# Minibinder variants against pyridoxamine 5'-phosphate oxidase

The target was a bacterial pyridoxamine 5'-phosphate oxidase.

Target sequence: MVEKQIKHVLKKRDRLLASAKTLGISVLVYEENVPFADVGYAPFIRAEGCFYIYSSHLSSHIRALINGSEARFFLIEDEEKSTNIWARVRLKFSADVLELARDDQRFSSLCSQIGKVHGPVMEMIRNFEDFHLFEIHPRHGTLVTGFAQAFSVSGSAFELTEHLRMS

Starting binder sequence: MKKRETKSDRRERRQEEEEEFRKEARKIVKRRIKALQRILEELMTDKDISDKIKERRAKIVKEMLEYMAEQPGVSDEAEEEE

A model of the two together, with the target as the first chain:
Amino acid sequence: MVEKQIKHVLKKRDRLLASAKTLGISVLVYEENVPFADVGYAPFIRAEGCFYIYSSHLSSHIRALINGSEARFFLIEDEEKSTNIWARVRLKFSADVLELARDDQRFSSLCSQIGKVHGPVMEMIRNFEDFHLFEIHPRHGTLVTGFAQAFSVSGSAFELTEHLRMS
Amino acid sequence: MKKRETKSDRRERRQEEEEEFRKEARKIVKRRIKALQRILEELMTDKDISDKIKERRAKIVKEMLEYMAEQPGVSDEAEEEE
């Protein structure tokens, strides 16, 4: 890949990360030893390379995160911003997931940061006992920026590690 | 010796688990209502917040309270039929 093309890929990556507001969540759950995928989403903020979500355990995918289920995460550009619905810029990744307890020194600050991004509803729900704060630290993923433009990415900065071939 | 769980037993167990989850969810929603009511009271008595901001935030809280009151079994049980 030529250097100019790499710069465009990184720009699309950075635009996706700056504009997305909700994080897709897929979890692996077992029912009588049969694996099933469950899906959901949550509003997020990103700080120092980690994603933070604050969501209720009344949602099944949140209960799965609490229980340490395998999970995958997903970002995709808005439909209205896409010129080709089949080639929307998107990122999926694996991560380490840590629940932050309410007595964690960062809990109050992170809740305030979430409220600054997503509005005053956060101040109303931050004391709801069924809500949990998670820190999601990206490890490995796939960034797609167009047809035949799929890349392996690594780390919390989603650095490009490999151009994936379409064969 | 006890017998294995049948398909009918598994269905009954799942129904019981669903009902227990719904009961717990209703309790959680009732506690959320109490918390929102406290937030609304504190908002209306806060002298450091402008009347315009109070109105906007109070509207949001009242909308959340209205939504939660529509949940089965959350309001006064005599007034809400399931």

All structures and effects on binding were computational predictions, not measurements.

## 1. R10Q+I28A

In helix 1 of the starting binder, the first reference, Arg10 formed a salt bridge with target Glu32, and Ile28 rested on target Leu58 and Asp130. The calculation disfavored the variant. No reliable binding mode emerged, and the two replacements could not be separated.

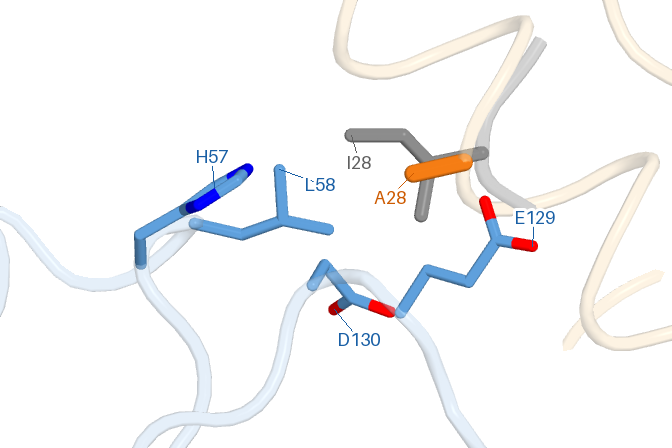
I28A near target His57, Leu58, Glu129 and Asp130, with the old side chain gray, the new one orange and target residues blue. Each close-up shows one of several predicted models, with close polar atoms joined by dashes; the text goes by what most predictions agree on, which may be fewer bonds.

## 2. R32H+L36V

Binder Arg32, in helix 1, hydrogen-bonded to target Ser56, lay against Phe128 and formed a salt bridge with Asp130. Binder Leu36 also touched Phe128. The modelled interaction weakened, and the binder could not be placed with confidence. Both new side chains were shorter and may have fallen short of these partners.

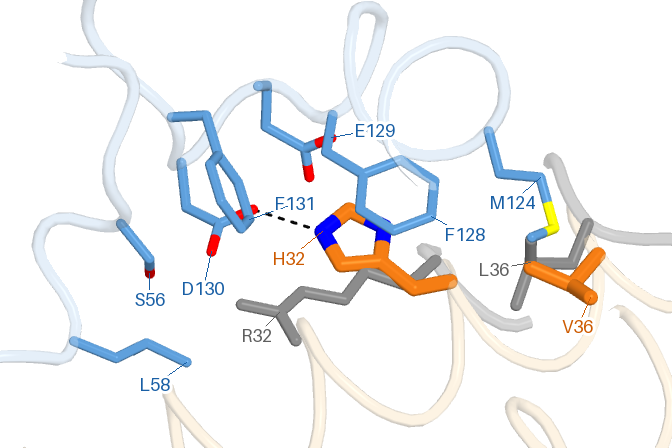
R32H+L36V with target Ser56, Met124, Phe128 and Asp130.

## 3. M64L

Met64, in binder helix 2, contacted Met124 on a target helix. The prediction was essentially unchanged, and the reference was kept. Leucine preserved the contact, apparently an adequate hydrophobic substitute here, while binder Ile60 additionally reached target Pro120 and Val121.

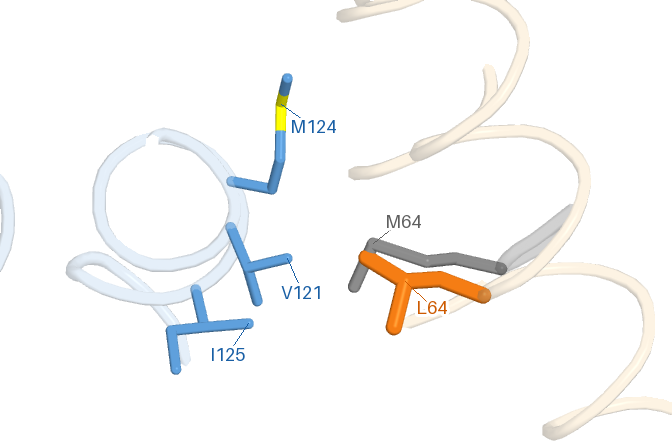
M64L beside target Val121, Met124 and Ile125.

## 4. E17K+I39F

In binder helix 1, Glu17 had no stable partner and Ile39 touched target Met124. The calculation favored this variant, which became the reference. Phe39 covered target Glu123 as well as Met124, and binder Leu36 gained contact with Met124. The larger ring plausibly buried more surface, although Lys17, despite making no lasting contact, may have contributed through its charge.

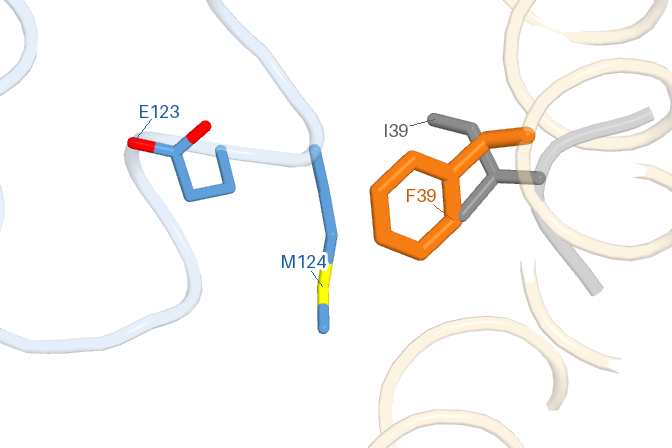
I39F beside target Glu123 and Met124.

## 5. K2F

Lys2, in the binder's N-terminal loop, had no persistent target contact. The replacement left the modelled interaction about the same and was not retained. Phe2 likewise found no partner, which probably explained its lack of effect.

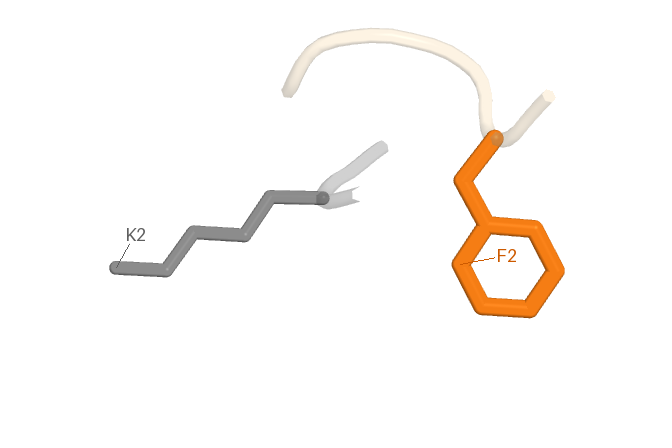
K2F, with the old binder laid onto the new pose and no target residue near enough to draw.

## 6. R31Q

Arg31, in binder helix 1, lay against Glu129 in a target loop and formed a salt bridge with it. The modelled interaction became stronger, and R31Q was carried forward. Gln31 still touched Glu129 and hydrogen-bonded to the backbone of target Asn127 and Glu129, while binder Ala35 gained contact with Asn127. A neutral amide matched to the loop backbone seemed more useful than a flexible charge pair.

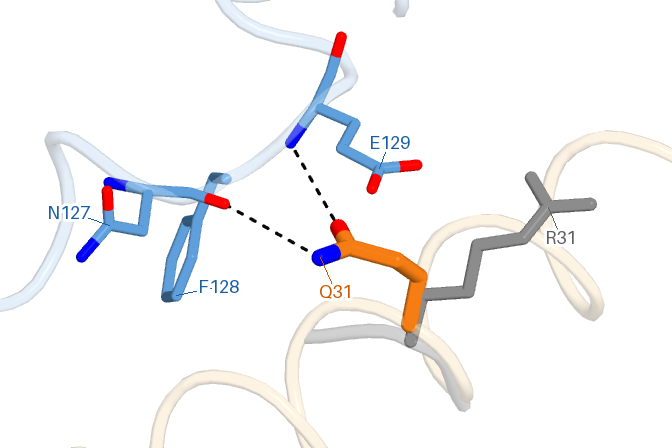
R31Q beside target Asn127, Phe128 and Glu129.

## 7. R32K+R57K

Binder Arg32 engaged target Ser56, Phe128 and Asp130. Arg57, in binder helix 2, now paired with target Glu123 and touched Met124. The variant was disfavored by the calculation. The lysines kept both salt bridges, and Lys57 added target Pro120, but the Ser56 hydrogen bond disappeared. So did the backbone bonds of binder Gln31 and the bridge from binder Arg13 to target Glu32. Charge alone seemed insufficient, perhaps because lysine lacks arginine's broad array of hydrogen-bond donors.

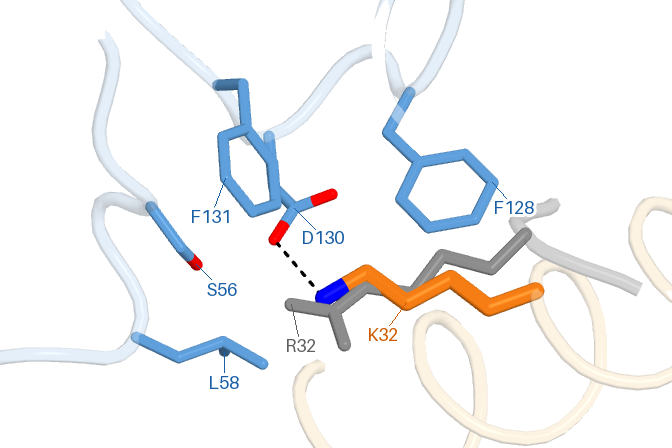
R32K with target Ser56, Phe128 and Asp130.

## 8. L36V+V61A

Binder Leu36 spanned target Met124 and Phe128, and Val61, in helix 2, also touched Met124. Shortening both weakened the modelled interaction. Val36 retained only Phe128, and Ala61 hardly reached Met124. The binder shifted, losing its Gln31 backbone bonds and its Arg57 contact with Met124. Thinner packing around this methionine may have allowed the movement.

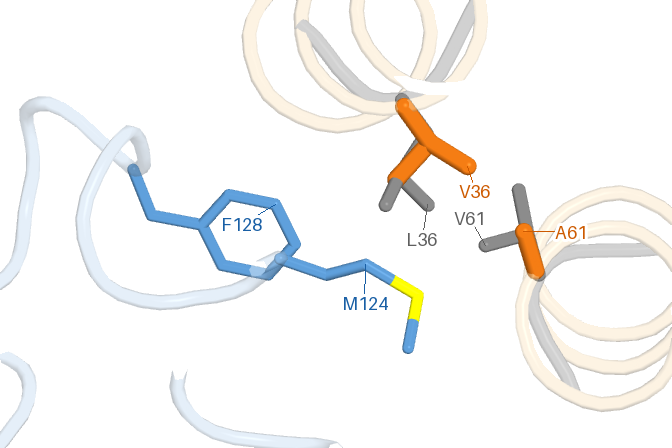
L36V+V61A beside target Met124 and Phe128.

## 9. L36K+I60T

Binder Leu36 contacted target Met124 and Phe128, while Ile60, in helix 2, rested on Met124. The calculation strongly disfavored the pair. No dependable complex was obtained, probably because a charge and a hydroxyl group were poorly suited to this hydrophobic patch.

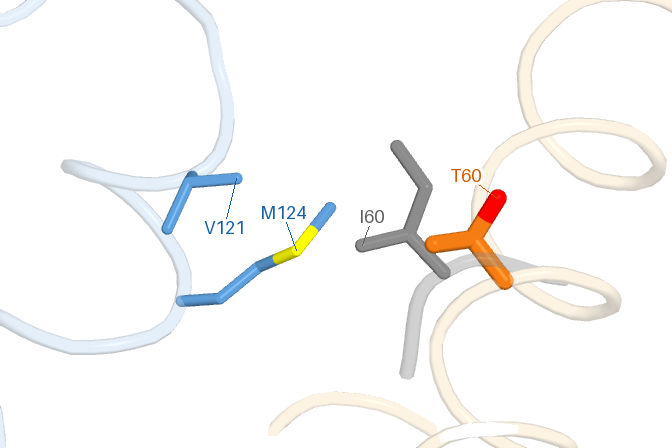
I60T near target Val121 and Met124, with the variant laid onto the reference pose.

## 10. E24M

Glu24, in binder helix 1, had no consistent target partner. The calculation showed no clear preference, so the reference stood. Met24 reached His57 in a target loop, but this added contact apparently contributed little.

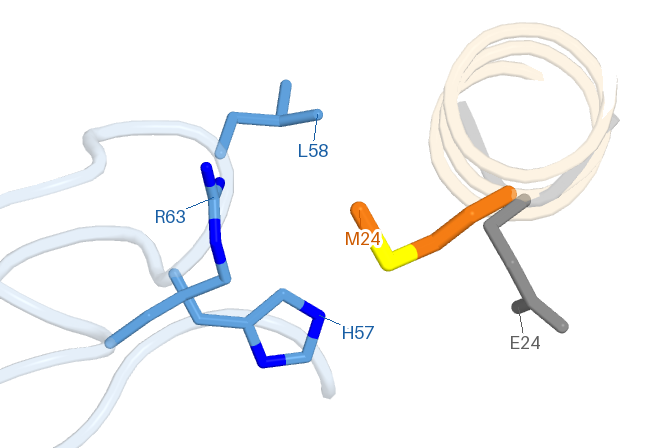
E24M near target His57, Leu58 and Arg63.

## 11. K59D+M64L

In binder helix 2, Lys59 made no lasting contact, while Met64 now touched both target Met124 and Phe128. A weaker modelled interaction resulted. Asp59 found no partner, and Leu64 kept only Met124. Since M64L had been neutral in variant 3, the cost could have come from losing the newer Phe128 contact or from the charge reversal.

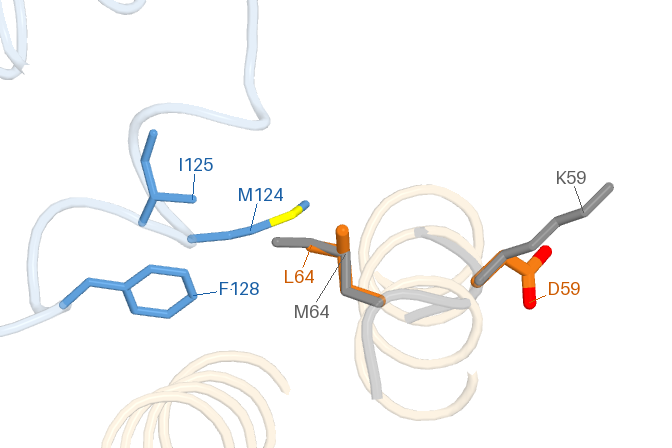
M64L+K59D with target Met124, Ile125 and Phe128.

## 12. R13H+M64F

Arg13, in binder helix 1, formed a salt bridge with target Glu32, and binder Met64 touched target Met124 and Phe128. This combination was disfavored by the calculation. His13 had no stable partner, Phe64 exchanged Phe128 for target Val121, and binder Leu36 lost Met124. Either the missing bridge or repacking around the rigid ring could have been responsible.

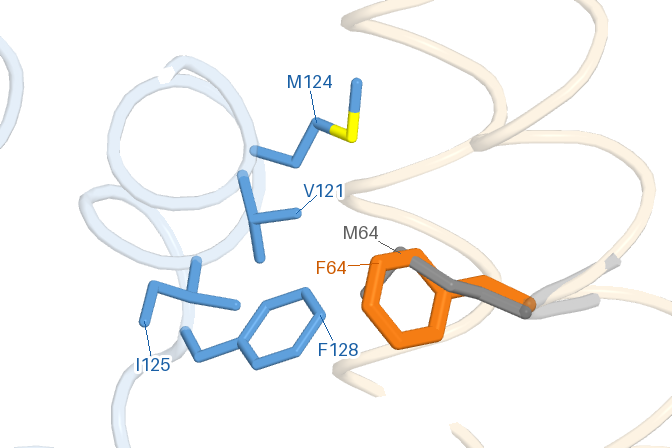
M64F among target Val121, Met124, Ile125 and Phe128.

## 13. R32I+V61L

Binder Arg32 linked target Ser56, Phe128 and Asp130, and binder Val61 lay against target Met124. The modelled interaction became much weaker, with no trustworthy placement of the binder. Isoleucine could supply neither of arginine's polar bonds, a likely cause, although crowding by Leu61 was not excluded.

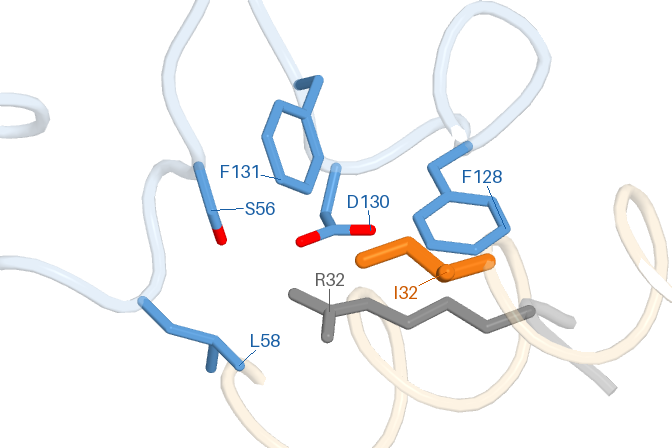
R32I near target Ser56, Phe128 and Asp130, with the variant laid onto the reference pose.

## 14. R13A+Q31E

Binder Arg13 paired with target Glu32, and binder Gln31 bonded to the backbone of target Asn127 and Glu129. The variant was heavily disfavored by the calculation. Neither new residue held a target contact, and binder Ala35 lost Asn127. Glutamate lacks the amide's hydrogen-bond donor and may have been repelled by target Glu129 and Asp130, compounding the loss of the salt bridge.

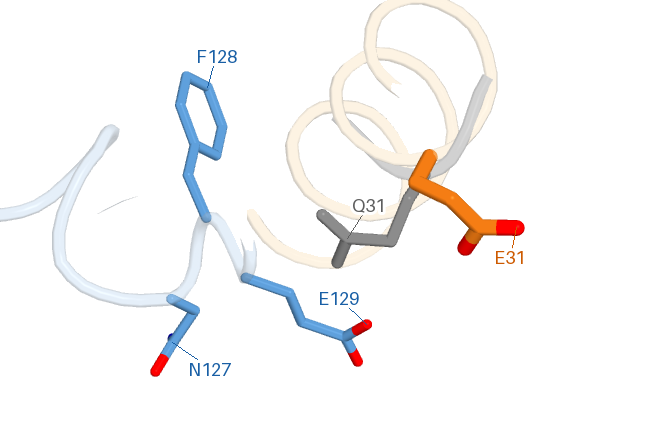
Q31E near target Asn127, Phe128 and Glu129.

## 15. R32Q+R57K

Binder Arg32 contacted target Ser56, Phe128 and Asp130, while binder Arg57 contacted target Glu123 and Met124. Together, the replacements greatly weakened the modelled interaction. Gln32 kept Phe128 and hydrogen-bonded to Asp130 but lost Ser56. Lys57 kept only its Glu123 bridge, and binder Gln31 lost its hold on the target loop. Variant 7 also carried R57K and suffered less, suggesting that positive charge at binder position 32 mattered.

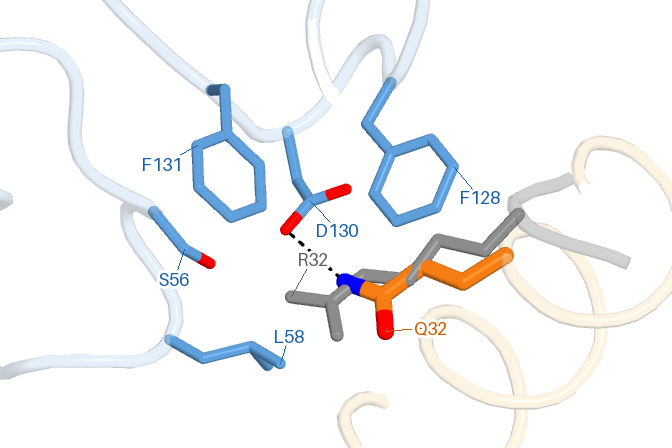
R32Q with target Ser56, Phe128 and Asp130.

## 16. I28A+R56E

Binder Ile28 now touched target His57, Leu58 and Asp130, whereas Arg56, in binder helix 2, had no regular partner. The calculation favored the variant, making it the new reference. Ala28 retained Leu58 and Asp130. Binder Phe21 gained contact with target Arg63, binder Glu24 hydrogen-bonded to His57, and binder Ala25 met Leu58.

The smaller side chain may have let helix 1 settle closer, although an indirect effect of Glu56, which had no steady contact, remained possible. I28A had also appeared in the disfavored variant 1, which pointed to R10Q or the earlier background as the difficulty there.

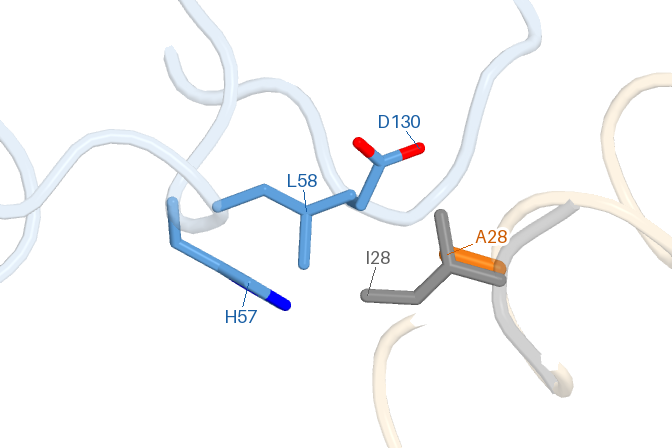
I28A beside target His57, Leu58 and Asp130.

## 17. K2F+V61A

Binder Lys2 had no stable partner, and binder Val61 touched target Met124. The modelled interaction hardly changed, and neither replacement was kept. Phe2 remained unengaged, Ala61 only grazed Met124, and binder Arg57 lost a contact with target Pro120. Binder Met64 picked up Met124, possibly compensating. This tolerance suggested that L36V mattered more in variant 8, though the references differed.

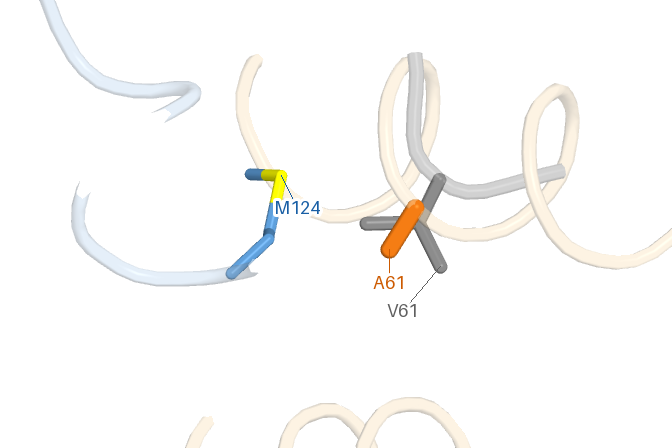
V61A beside target Met124.

## 18. R32Y

Binder Arg32 still engaged target Ser56, Phe128 and Asp130. Tyrosine was strongly disfavored by the calculation, and no credible binding mode remained. This single replacement isolated the importance of the arginine: a rigid, neutral ring presumably could not reproduce its reach and charge.

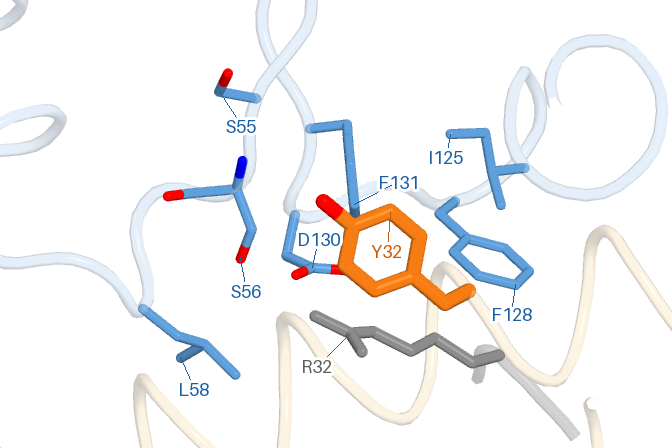
R32Y near target Ser56, Phe128 and Asp130, with the variant laid onto the reference pose.

## Final design and target preferences

Variant 16 was the best design overall, carrying E17K+I28A+R31Q+I39F+R56E. Its interface was confidently predicted, and its modelled interaction was much stronger than that of the starting binder.

Final binder sequence: MKKRETKSDRRERRQEKEEEFRKEARKAVKQRIKALQRFLEELMTDKDISDKIKEERAKIVKEMLEYMAEQPGVSDEAEEEE

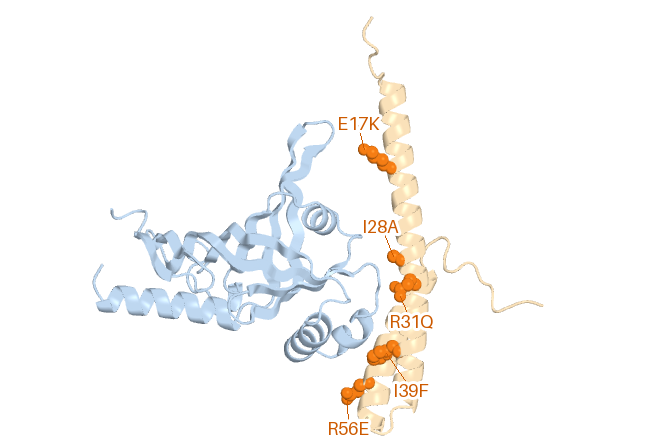
The final complex, with the target pale blue, the binder pale orange and side chains differing from the start as orange spheres.

The predictions favored a polar anchor beside a hydrophobic patch. The anchor was binder Arg32, joining target Ser56, Phe128 and Asp130, and every variant that replaced it fared worse. Next to it, a neutral amide at binder position 31 suited the backbone of target Asn127 and Glu129.

Target Met124 and Phe128 were covered by nonpolar binder residues. Leu36 spanned both, Phe39, Ile60 and Val61 met Met124, and Ala35, Met64 and Met68 met Phe128. Of these, position 61 tolerated alanine in the final background. Near target His57 and Leu58, the favored arrangement had a small residue at binder position 28, supported by Phe21, Glu24 and Ala25. Binder Arg13 supplied a positive partner for target Glu32, although binder Glu5 left a like charge nearby.

Mostly on the evidence of paired replacements, the predictions argued against an acid at binder position 31, polar residues at 36 and 60, a shorter side chain at 36, and loss of arginine at 10 or 13. Added hydrophobic groups at binder positions 2 and 24 brought no computed benefit.